# Fitting an antibody to the helical face of a RelE/ParE toxin

How does a binder grip a surface where greasy side chains sit among charges of both signs? Covering hydrophobic groups is favorable, but burying a charge strips away water that a polar partner must replace. This site on a type II toxin-antitoxin system RelE/ParE family toxin poses that problem across helices, a connecting loop and a neighboring strand.

The target sequence: MAYYVEWSPRARQVLRSMEKDLAERIASKVMDIQFAPYHFVEKLIGENAWRMRVGDYRVILDINEPEKKIEVLELGHRKNIYKK

The starting antibody Fv: VH: QVQLPESGPRLVKPSETLSLTCSVSGEDITSSGSSSTWIRQHPGKGLEWIGNILLGTVPIYSPSLKTRLTISIDTSKNQFYLRLNSATAADTAVYYCARESYLETEKGQTYSTVGVWGQGTTVTVSS VL: DIVMTQSPLSLPVTPGEPASISCRSSQSLLNSKGNQALDWYLQKPGQSPQLLIYLASYRLSGVPDRFSGSGSGTYFTLKISRVEAEDVGVYYCMQNLKIPKTFGQGTKVEIK

This is the structural model for those sequences.
């Protein structure tokens, strides 16, 4: 059963700031995990969140198991995603 | 052949919601790599990209409209929608729905851009 | 957002003569694949826009070879080698490098 994917305003703003081709690739990769999200993500230590890698970019996710929902919380370049 | 008729009320009162439907025929709205797009054309002026649903999953809106705009999709009806809240006279325009087409370079690289347009529907916001 | 500026805004032509339309962008349209993400559309009177040229210089199938596009970076040109009566309408450039897509103001080509 596929998970429903939502995109936070913050994640959408980052997609808006990048080249269309890169934004499409990231969106496509996130949609690919709808059927088996835990196979493609890592749980973040010390956080209630998950991480997925797309090239040099990192996607921070919330996975709501009762609702079968994936929320894309943040995304960014690997050098910037955990900056304070 | 892909066709994109727009439908919805042609007259909208100020402060009400402008609502349009794009009915897609000739292709599945969930086609890989395709984006469902709304573009408008103001009277006597040029084209304005309003927003899309990127790859059928990510609603992306023009910054000038984002606080009032919702674009959504119903895959079971093969339709996508535009809702623009708090309409004003500045929203009077011809509204087009559109879909991206896949194209190739001589080197075989793929490229997608707006390639199929609906016929357009005029929406007037007036008392 | 990338600002697109067309010149001229109005272009009266005599049939059989050449026509040239320019488009400038506020930033380079070179994409990561090495292509110029600039497309040209024609809106004939009473019709929806139609794609003519993609990636600055590629003619869409069915577009006559009298249309040619060129340019790179921030400056692009659409040329019509011999204007025909059916070429009248408003020509738009559009950048497809970044979201949101943005259009030039349009160039109205008409027979004088």
């Amino acid at each position: 059963m596929a998970y429903y994917v939502e995109w936070s305003p913050r994640a959408r703003q980052v997609l808006r700031s990048m080249e269309k081709d890169l934004a499409e690739r990231i969106a496509s990769k996130v949609m690919d995990i709808q059927f088996a999200p835990y196979h493609f993500v890592e749980k973040l230590i010390g956080e209630n969140a998950w991480r997925m890698r797309v090239g040099d970019y990192r996607v921070i996710l919330d996975i709501n198991e009762p609702e079968k929902k994936i929320e894309v919380l943040e995304l960014g370049h690997r050098k910037n995603i955990y900056k304070k | 052949q892909v066709q994109l008729p727009e439908s919805g009320p042609r007259l909208v009162k100020p402060s009400e919601t402008l609502s349009l439907t794009c009915s897609v025929s000739g292709e599945d709205i969930t086609s890989s790599g395709s984006s469902s797009t709304w573009i408008r054309q103001h009277p006597g002026k040029g084209l304005e990209w309003i927003g899309n649903i990127l790859l059928g999953t990510v609603p992306i809106y023009s910054p000038s409209l984002k606080t009032r705009l919702t674009i959504s999709i119903d895959t079971s009806k093969n339709q996508f929608y535009l809702r623009l809240n708090s309409a004003t006279a500045a929203d009077t325009a011809v509204y087009y729905c559109a879909r991206e087409s896949y194209l190739e370079t001589e080197k075989g690289q793929t490229y997608s851009t707006v390639g199929v347009w609906g016929q357009g529907t005029t929406v007037t916001v007036s008392s | 957002d990338i600002v697109m500026t067309q010149s001229p805004l109005s272009l009266p032509v005599t049939p059989g003569e050449p026509a040239s339309i320019s488009c400038r962008s506020s930033q380079s349209l070179l994409n990561s694949k090495g292509n110029q993400a600039l497309d040209w559309y024609l809106q004939k009177p009473g019709q929806s826009p139609q794609l003519l040229i993609y990636l600055a210089s590629y003619r869409l199938s069915g577009v006559p070879d009298r249309f040619s596009g060129s340019g790179s970076g921030t400056y692009f040109t659409l040329k019509i080698s011999r204007v025909e009566a059916e070429d009248v309408g408003v020509y738009y450039c559009m950048q497809n490098l970044k979201i949101p897509k943005t259009f030039g103001q349009g160039t109205k080509v008409e027979i004088k």

All structures and binding outcomes here come from computation, and none has been measured. H: and L: mark the antibody's heavy and light chains, each numbered sequentially rather than by an antibody scheme, while target residues have no prefix. Each mutant is built on the running best and compared with it.

## H:S35N and L:I99Y

With H:S35N and L:I99Y, predicted affinity rises. H:S35 in CDR-H1 has no steady contact, whereas the longer asparagine hydrogen-bonds to E24. In CDR-L3, tyrosine keeps the isoleucine's packing on R16 and adds K20, plausibly because a ring can lie along the carbon stems of these basic residues. H:L54 also picks up A27. Either edit could be responsible, and both enter the running best.

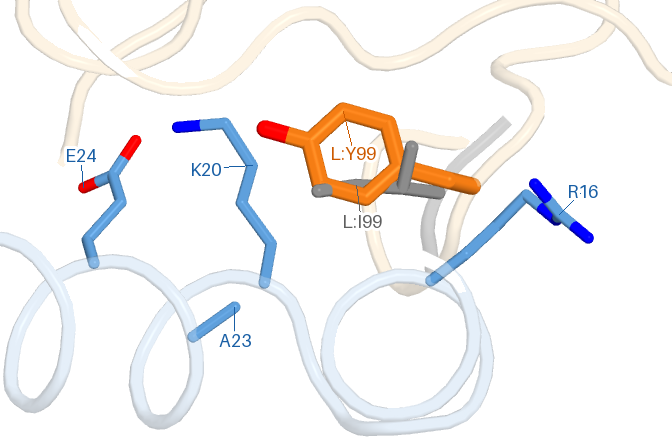
L:I99Y beside R16, K20, A23 and E24, with the old side chain gray, the new one orange and target residues blue. These views use one predicted model apiece and draw its polar contacts as dashes; the text goes by what most predictions agree on, which may be fewer bonds.

## H:L54T, H:P59F, L:N31D and L:Y99F

Predicted affinity falls sharply for H:L54T, H:P59F, L:N31D and L:Y99F, and the model cannot place the antibody reliably. Threonine may cover less of A23, E24 and A27 than H:L54 does, and L:D31 puts an acid near E19 and D21. The other edits replace a proline grazing R12 and remove the tyrosine's hydroxyl. No single cause stands out.

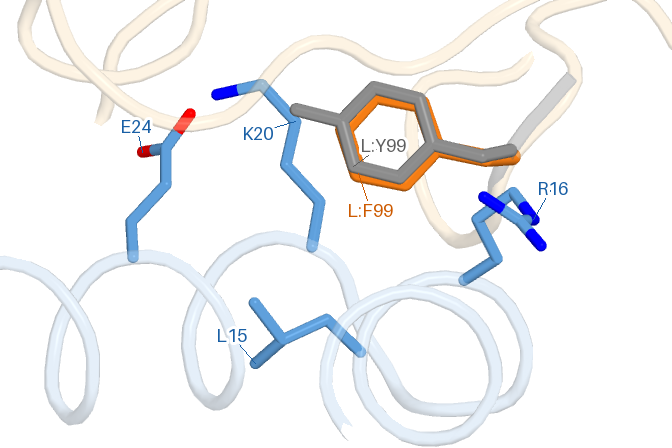
L:Y99F with L15, R16, K20 and E24.

## H:L54F, H:V58P, L:N31S and L:K33D

The mutant carrying H:L54F, H:V58P, L:N31S and L:K33D shows a large fall in predicted affinity and no trustworthy pose. The heavy-chain edits alter CDR-H2 packing, including that of H:V58 on W7, R12 and L15. In CDR-L1, L:K33D reverses a charge beside D21. Repulsion there is plausible but untested on its own.

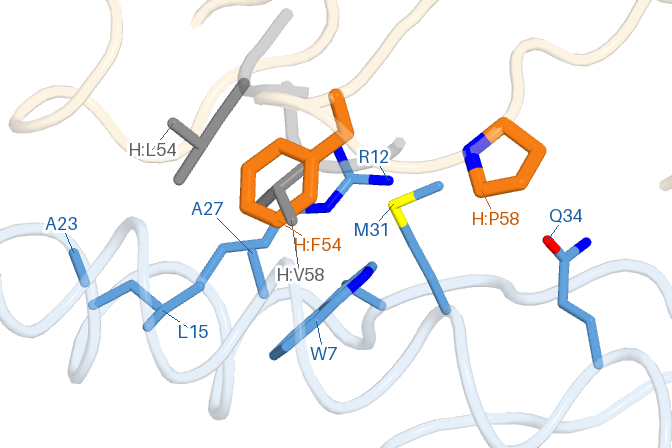
H:L54F and H:V58P with W7, R12, L15, A23, A27, M31 and Q34.

## H:S32R, H:V58P and H:Q109Y

H:S32R, H:V58P and H:Q109Y together make predicted affinity fall steeply, leaving the binding geometry uncertain. Of the replaced residues, only H:V58 touches the target steadily. Proline restricts the backbone and may not suit the loop with its present neighbors, though indirect effects of the other edits remain possible.

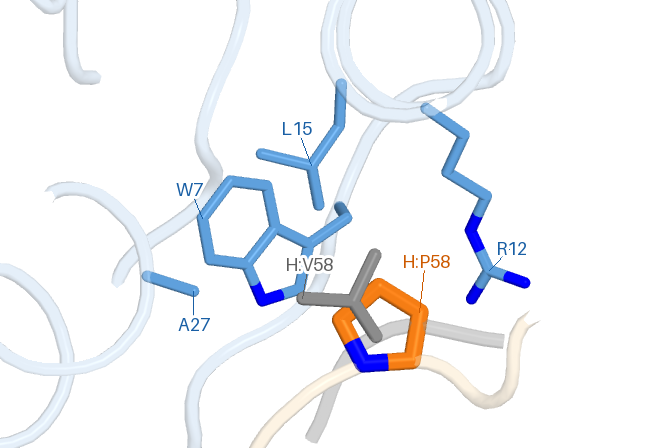
H:V58P with W7, R12, L15 and A27.

## H:N35D, H:L54N and L:N31L

For H:N35D, H:L54N and L:N31L, predicted affinity falls a long way and no convincing complex forms. Aspartate cannot donate the hydrogen bond that H:N35 offers E24, and would probably repel it. Meanwhile H:54 turns polar where it packs against alanines, and L:31 turns greasy beside acids.

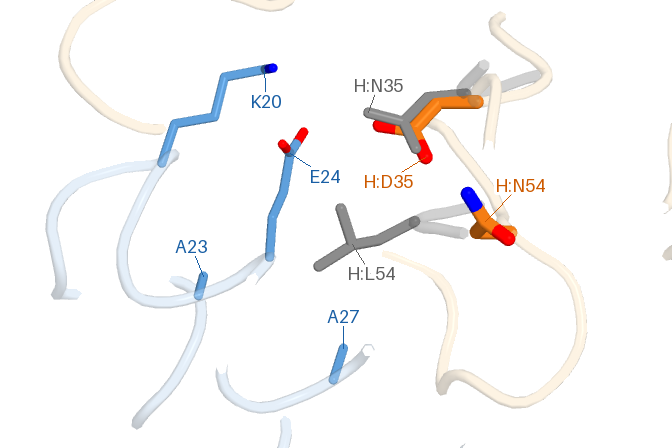
H:L54N and H:N35D, overlaid on the earlier pose, with K20, A23, E24 and A27.

## H:I60Y and L:N96R

A large fall in predicted affinity follows H:I60Y and L:N96R, with the pose unresolved. H:I60 rests on R16, where a tyrosine may not fit. L:N96 rests on K20, so arginine would bring positive charges together.

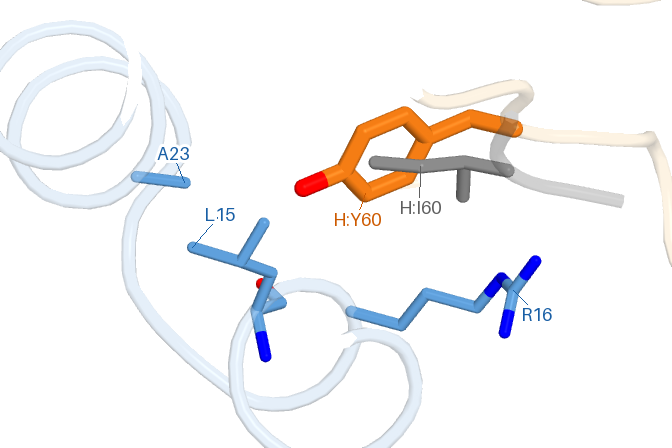
H:I60Y with L15, R16 and A23.

## H:T57V, H:P59E and L:N31R

Predicted affinity holds about level with H:T57V, H:P59E and L:N31R. Valine preserves the packing on M31 but lacks the hydroxyl that bonds threonine to W7. H:E59 forms a salt bridge with R12, and L:R31 forms one with D21. Such pairs may barely repay the cost of shedding water, or their benefit may offset the lost bond. The running best stays unchanged.

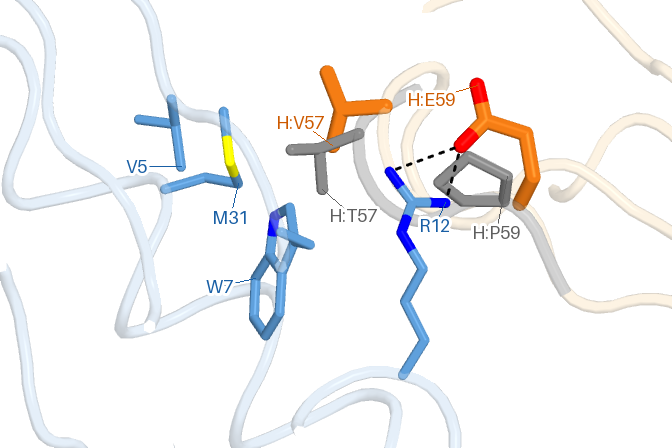
H:T57V and H:P59E with V5, W7, R12 and M31.

## H:E100D, L:N31S and L:Y99I

Combining H:E100D, L:N31S and L:Y99I makes predicted affinity fall heavily, without a dependable pose. Shortening the CDR-H3 acid may break its salt bridge with K20, just as the ring packed on that lysine reverts to isoleucine. Losing both could matter, but the effects cannot be separated.

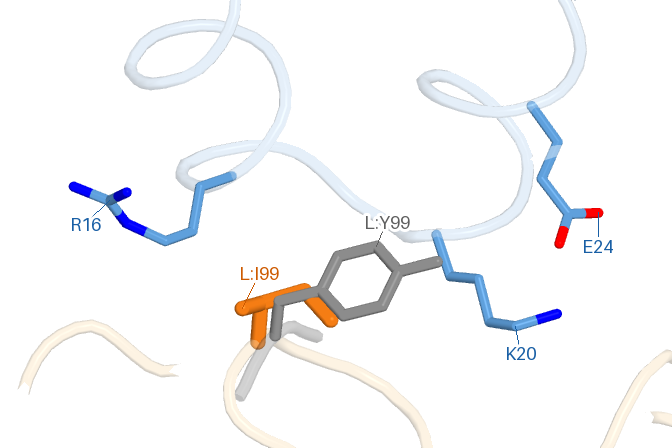
L:Y99I, overlaid on the earlier pose, with R16, K20 and E24.

## H:V58I, H:S112D and L:L97T

With H:V58I, H:S112D and L:L97T, predicted affinity falls sharply and the docking is uncertain. H:S112 hydrogen-bonds to K20 through side chain and backbone, while L:L97 packs on E19 and bonds to the K20 backbone. Aspartate might seem a natural partner for lysine, but it could also repel nearby H:E100. Isoleucine, for its part, adds bulk against W7 and L15.

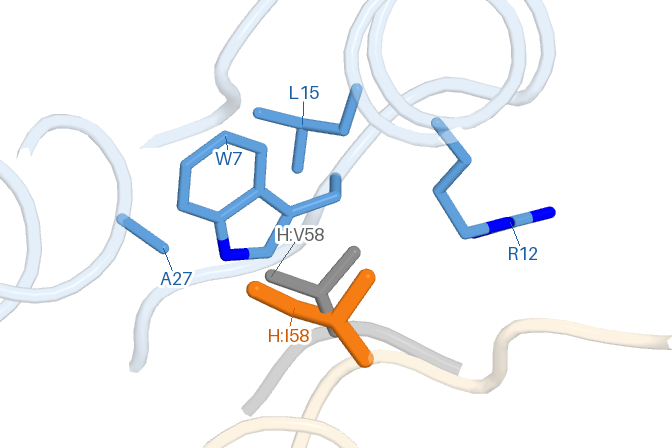
H:V58I with W7, R12, L15 and A27.

## H:T57M, H:E100Q, L:N96W and L:L97Q

Predicted affinity falls far for H:T57M, H:E100Q, L:N96W and L:L97Q, and the model settles on no clear arrangement. Methionine gives up the hydroxyl that bonds to W7. The remaining edits all surround K20, neutralizing its salt-bridge partner, inserting a bulky indole and making a leucine polar.

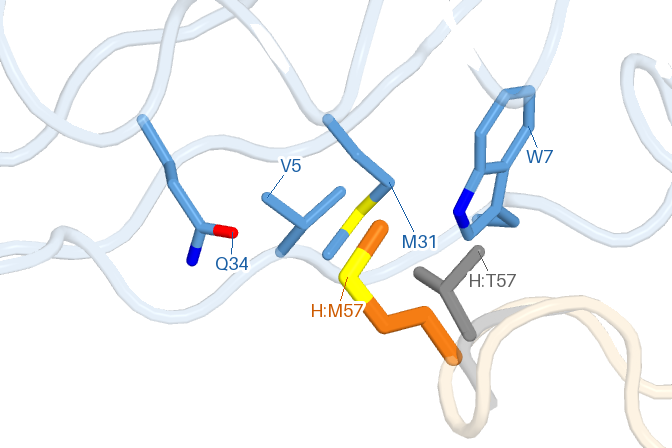
H:T57M, overlaid on the earlier pose, with V5, W7, M31 and Q34.

## H:T57A, H:I60V, H:E100S and H:S112T

The set H:T57A, H:I60V, H:E100S and H:S112T brings a steep fall in predicted affinity and a doubtful pose. Side chains shrink at the contacts with M31, R16 and K20, while H:112 gains a methyl beside its hydrogen-bonding hydroxyl. Several modest losses may be adding up.

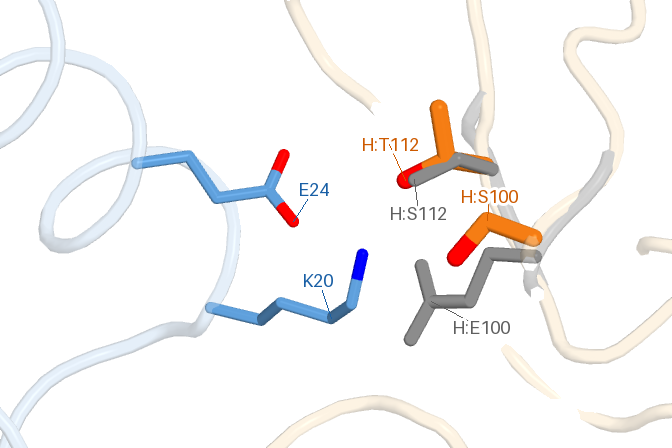
H:S112T and H:E100S, overlaid on the earlier pose, with K20 and E24.

## H:L54R, H:Y61E and L:S32T

Under H:L54R, H:Y61E and L:S32T, predicted affinity falls greatly, and no reliable complex emerges. The charges look complementary, with arginine near E24 and glutamate near R12 and R16. However, H:L54 also covers A23 and A27, which offer a charge little. Branching at L:S32 might also disturb its hydrogen bonds to E19.

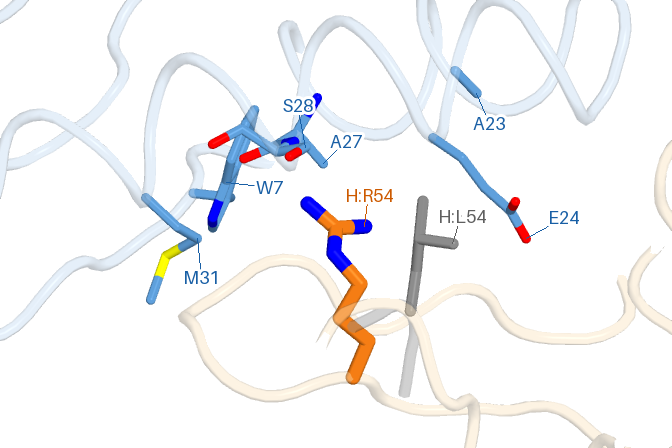
H:L54R, overlaid on the earlier pose, with W7, A23, E24, A27, S28 and M31.

## L:L97Q and L:Y99F

L:L97Q and L:Y99F leave predicted affinity essentially unchanged. Glutamine loses the packing on E19 but keeps the backbone bond to K20, and phenylalanine still lies on R16 and K20. H:S112 loses its side-chain bond to K20. The tyrosine hydroxyl therefore seems dispensable in this setting. Neither edit is kept.

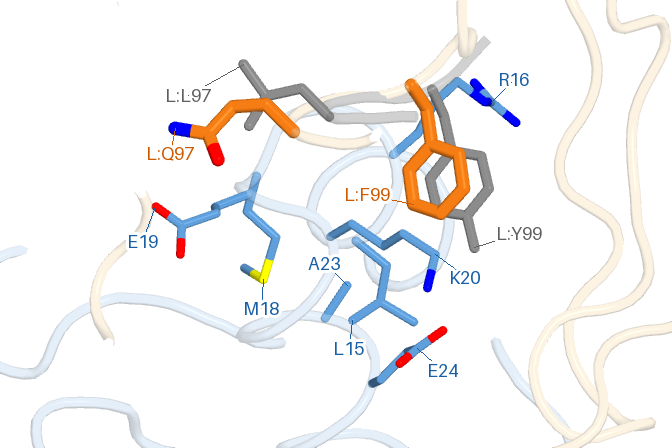
L:Y99F and L:L97Q with L15, R16, M18, E19, K20, A23 and E24.

## H:L54F, H:V58P and H:P59L

Predicted affinity rises with H:L54F, H:V58P and H:P59L. The contacts of CDR-H2 rearrange. H:L59, replacing a proline that only brushes R12, takes over W7 and L15 from the former valine and reaches A27. The backbones of H:P58 and H:L59 hydrogen-bond to R12, and H:F54 trades A23 for S28.

Nearby, H:L55 moves from A27 to M31, H:I60 gains L15 and H:Y61 packs on R12, while H:T57 loses its bond to W7. Both earlier mutants with H:V58P lack H:L59, which suggests that the proline needs a neighbor to inherit its packing role, although their other edits differ too. This mutant becomes the running best.

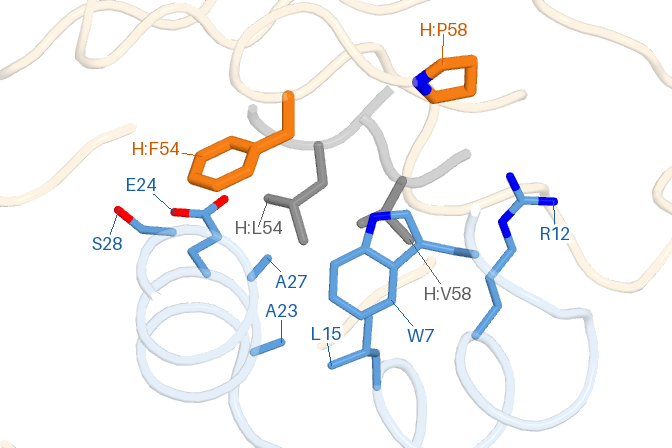
H:L54F and H:V58P with W7, R12, L15, A23, E24, A27 and S28.

## H:S32R, H:E100D, H:Q109Y and L:N31S

On adding H:S32R, H:E100D, H:Q109Y and L:N31S, predicted affinity rises. H:R32 and H:Y109 make no steady contact, and L:S31 only skims E19. H:D100 loses the K20 salt bridge yet stays near E24, and H:S112 loses its backbone bond to K20. In return, L:Y99 gains packing on E24, and L:K101 sheds a close like-charge approach to K20.

These contacts do not clearly explain the gain. All four edits are carried forward, though each appears earlier in a mutant that fares badly, so context evidently matters.

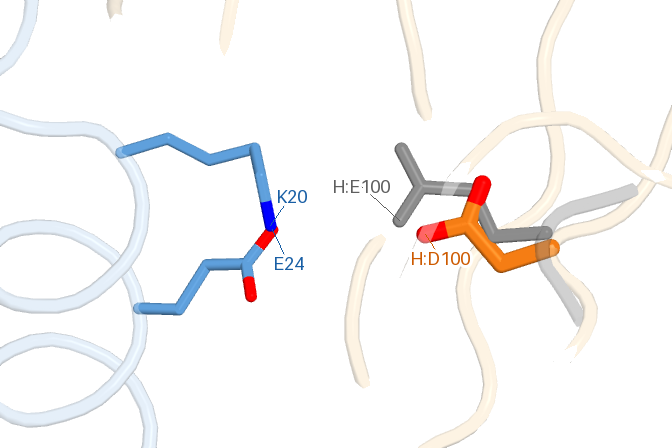
H:E100D with K20 and E24.

## L:N96I and L:K98S

The pair L:N96I and L:K98S makes predicted affinity fall sharply, with no credible pose. Isoleucine puts a branched, nonpolar group where asparagine meets K20. Serine is probably too short to reproduce the packing of L:K98 on M18.

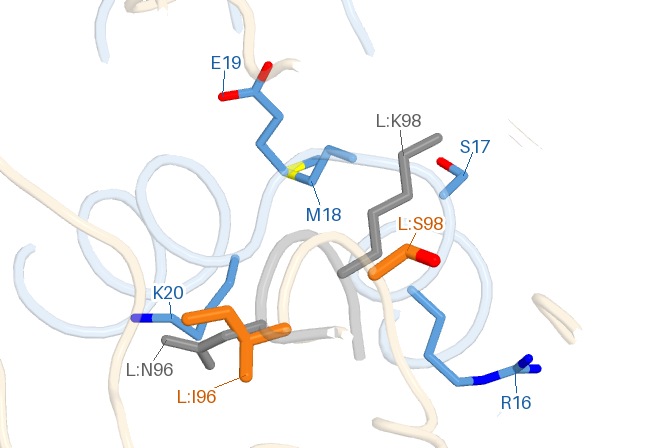
L:K98S and L:N96I, overlaid on the earlier pose, with R16, S17, M18, E19 and K20.

## H:N35F and H:S112Y

For H:N35F and H:S112Y, the fall in predicted affinity is large. The complex remains interpretable: H:F35 packs on E24 without the asparagine's hydrogen bond, and H:Y112 bonds to K20 through its backbone instead of its side chain. L:Y99 shifts from E24 to R16, and H:D100 is no longer close to E24. The rings probably crowd charged groups while depriving them of polar partners.

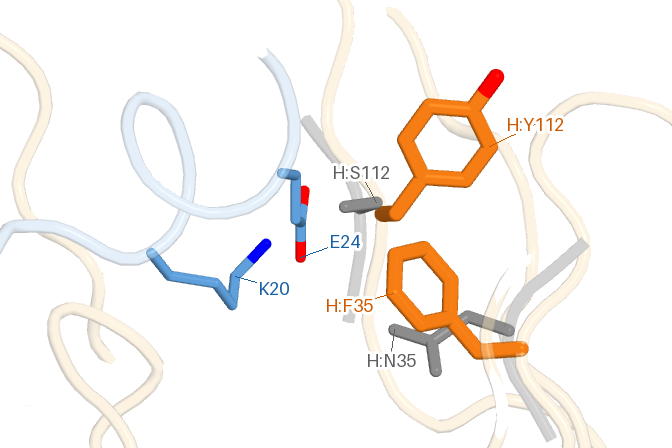
H:S112Y and H:N35F with K20 and E24.

## H:T57S, H:I60G and L:Y99I

With H:T57S, H:I60G and L:Y99I, predicted affinity falls steeply and the placement is uncertain. Serine could retain the bond H:T57 now makes to the V5 backbone, but offers M31 less surface. Glycine removes the side chain packed on L15 and R16. Isoleucine replaces a ring that covers K20 and E24 and hydrogen-bonds to the latter.

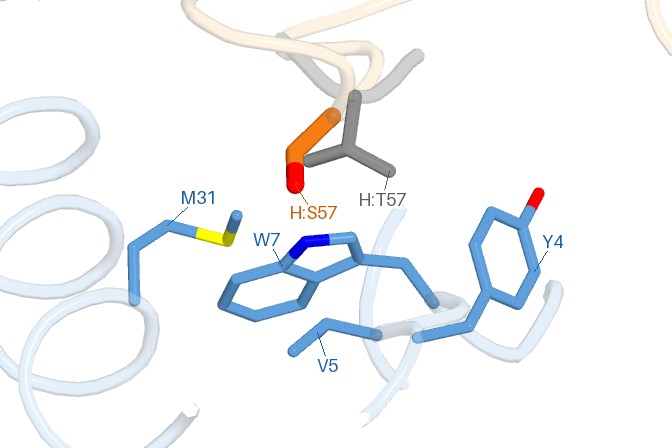
H:T57S, overlaid on the earlier pose, with Y4, V5, W7 and M31.

## The resulting design

The overall best carries H:S32R, H:S35N, H:L54F, H:V58P, H:P59L, H:E100D, H:Q109Y, L:N31S and L:I99Y. Its predicted affinity is far above that of the start, and its interface is modelled with confidence.

Its sequence: VH: QVQLPESGPRLVKPSETLSLTCSVSGEDITSRGSNSTWIRQHPGKGLEWIGNIFLGTPLIYSPSLKTRLTISIDTSKNQFYLRLNSATAADTAVYYCARDSYLETEKGYTYSTVGVWGQGTTVTVSS VL: DIVMTQSPLSLPVTPGEPASISCRSSQSLLSSKGNQALDWYLQKPGQSPQLLIYLASYRLSGVPDRFSGSGSGTYFTLKISRVEAEDVGVYYCMQNLKYPKTFGQGTKVEIK

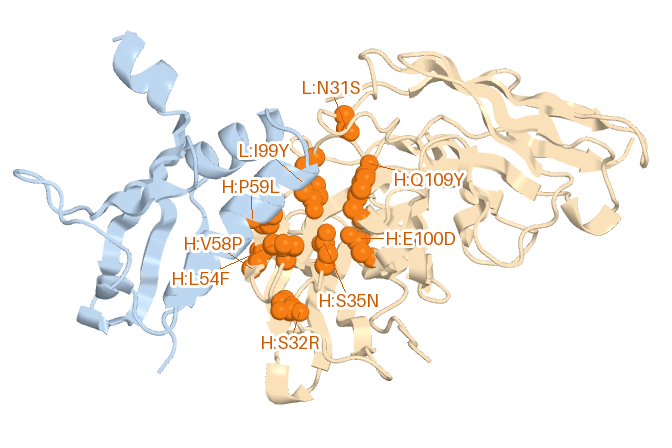
The final complex, target pale blue and binder pale orange, with side chains that differ from the start as orange spheres.

## What this target wants

The predictions favor hydrophobic CDR-H2 side chains over W7, L15, A27 and M31: phenylalanine at H:54, leucines at H:55 and H:59, and isoleucine at H:60. Proline at H:58 is favored in the company of H:L59, with both backbones bonding to R12.

Around the charged residues, they favor compact polar partners: H:N35 for E24, H:S112 and L:N96 for K20, and L:S32 for E19. An aromatic ring at L:99 covers K20, L:K33 pairs with D21, L:K98 packs on M18, and the L:97 backbone bonds to K20.

They disfavor mutants that make H:54 polar, put rings at H:35 and H:112, strip H:60, replace L:N96, or place acids against the target's acids. Added salt bridges bring no assured gain. Because every edit comes in a combination, these preferences describe sets of residues more securely than any single position.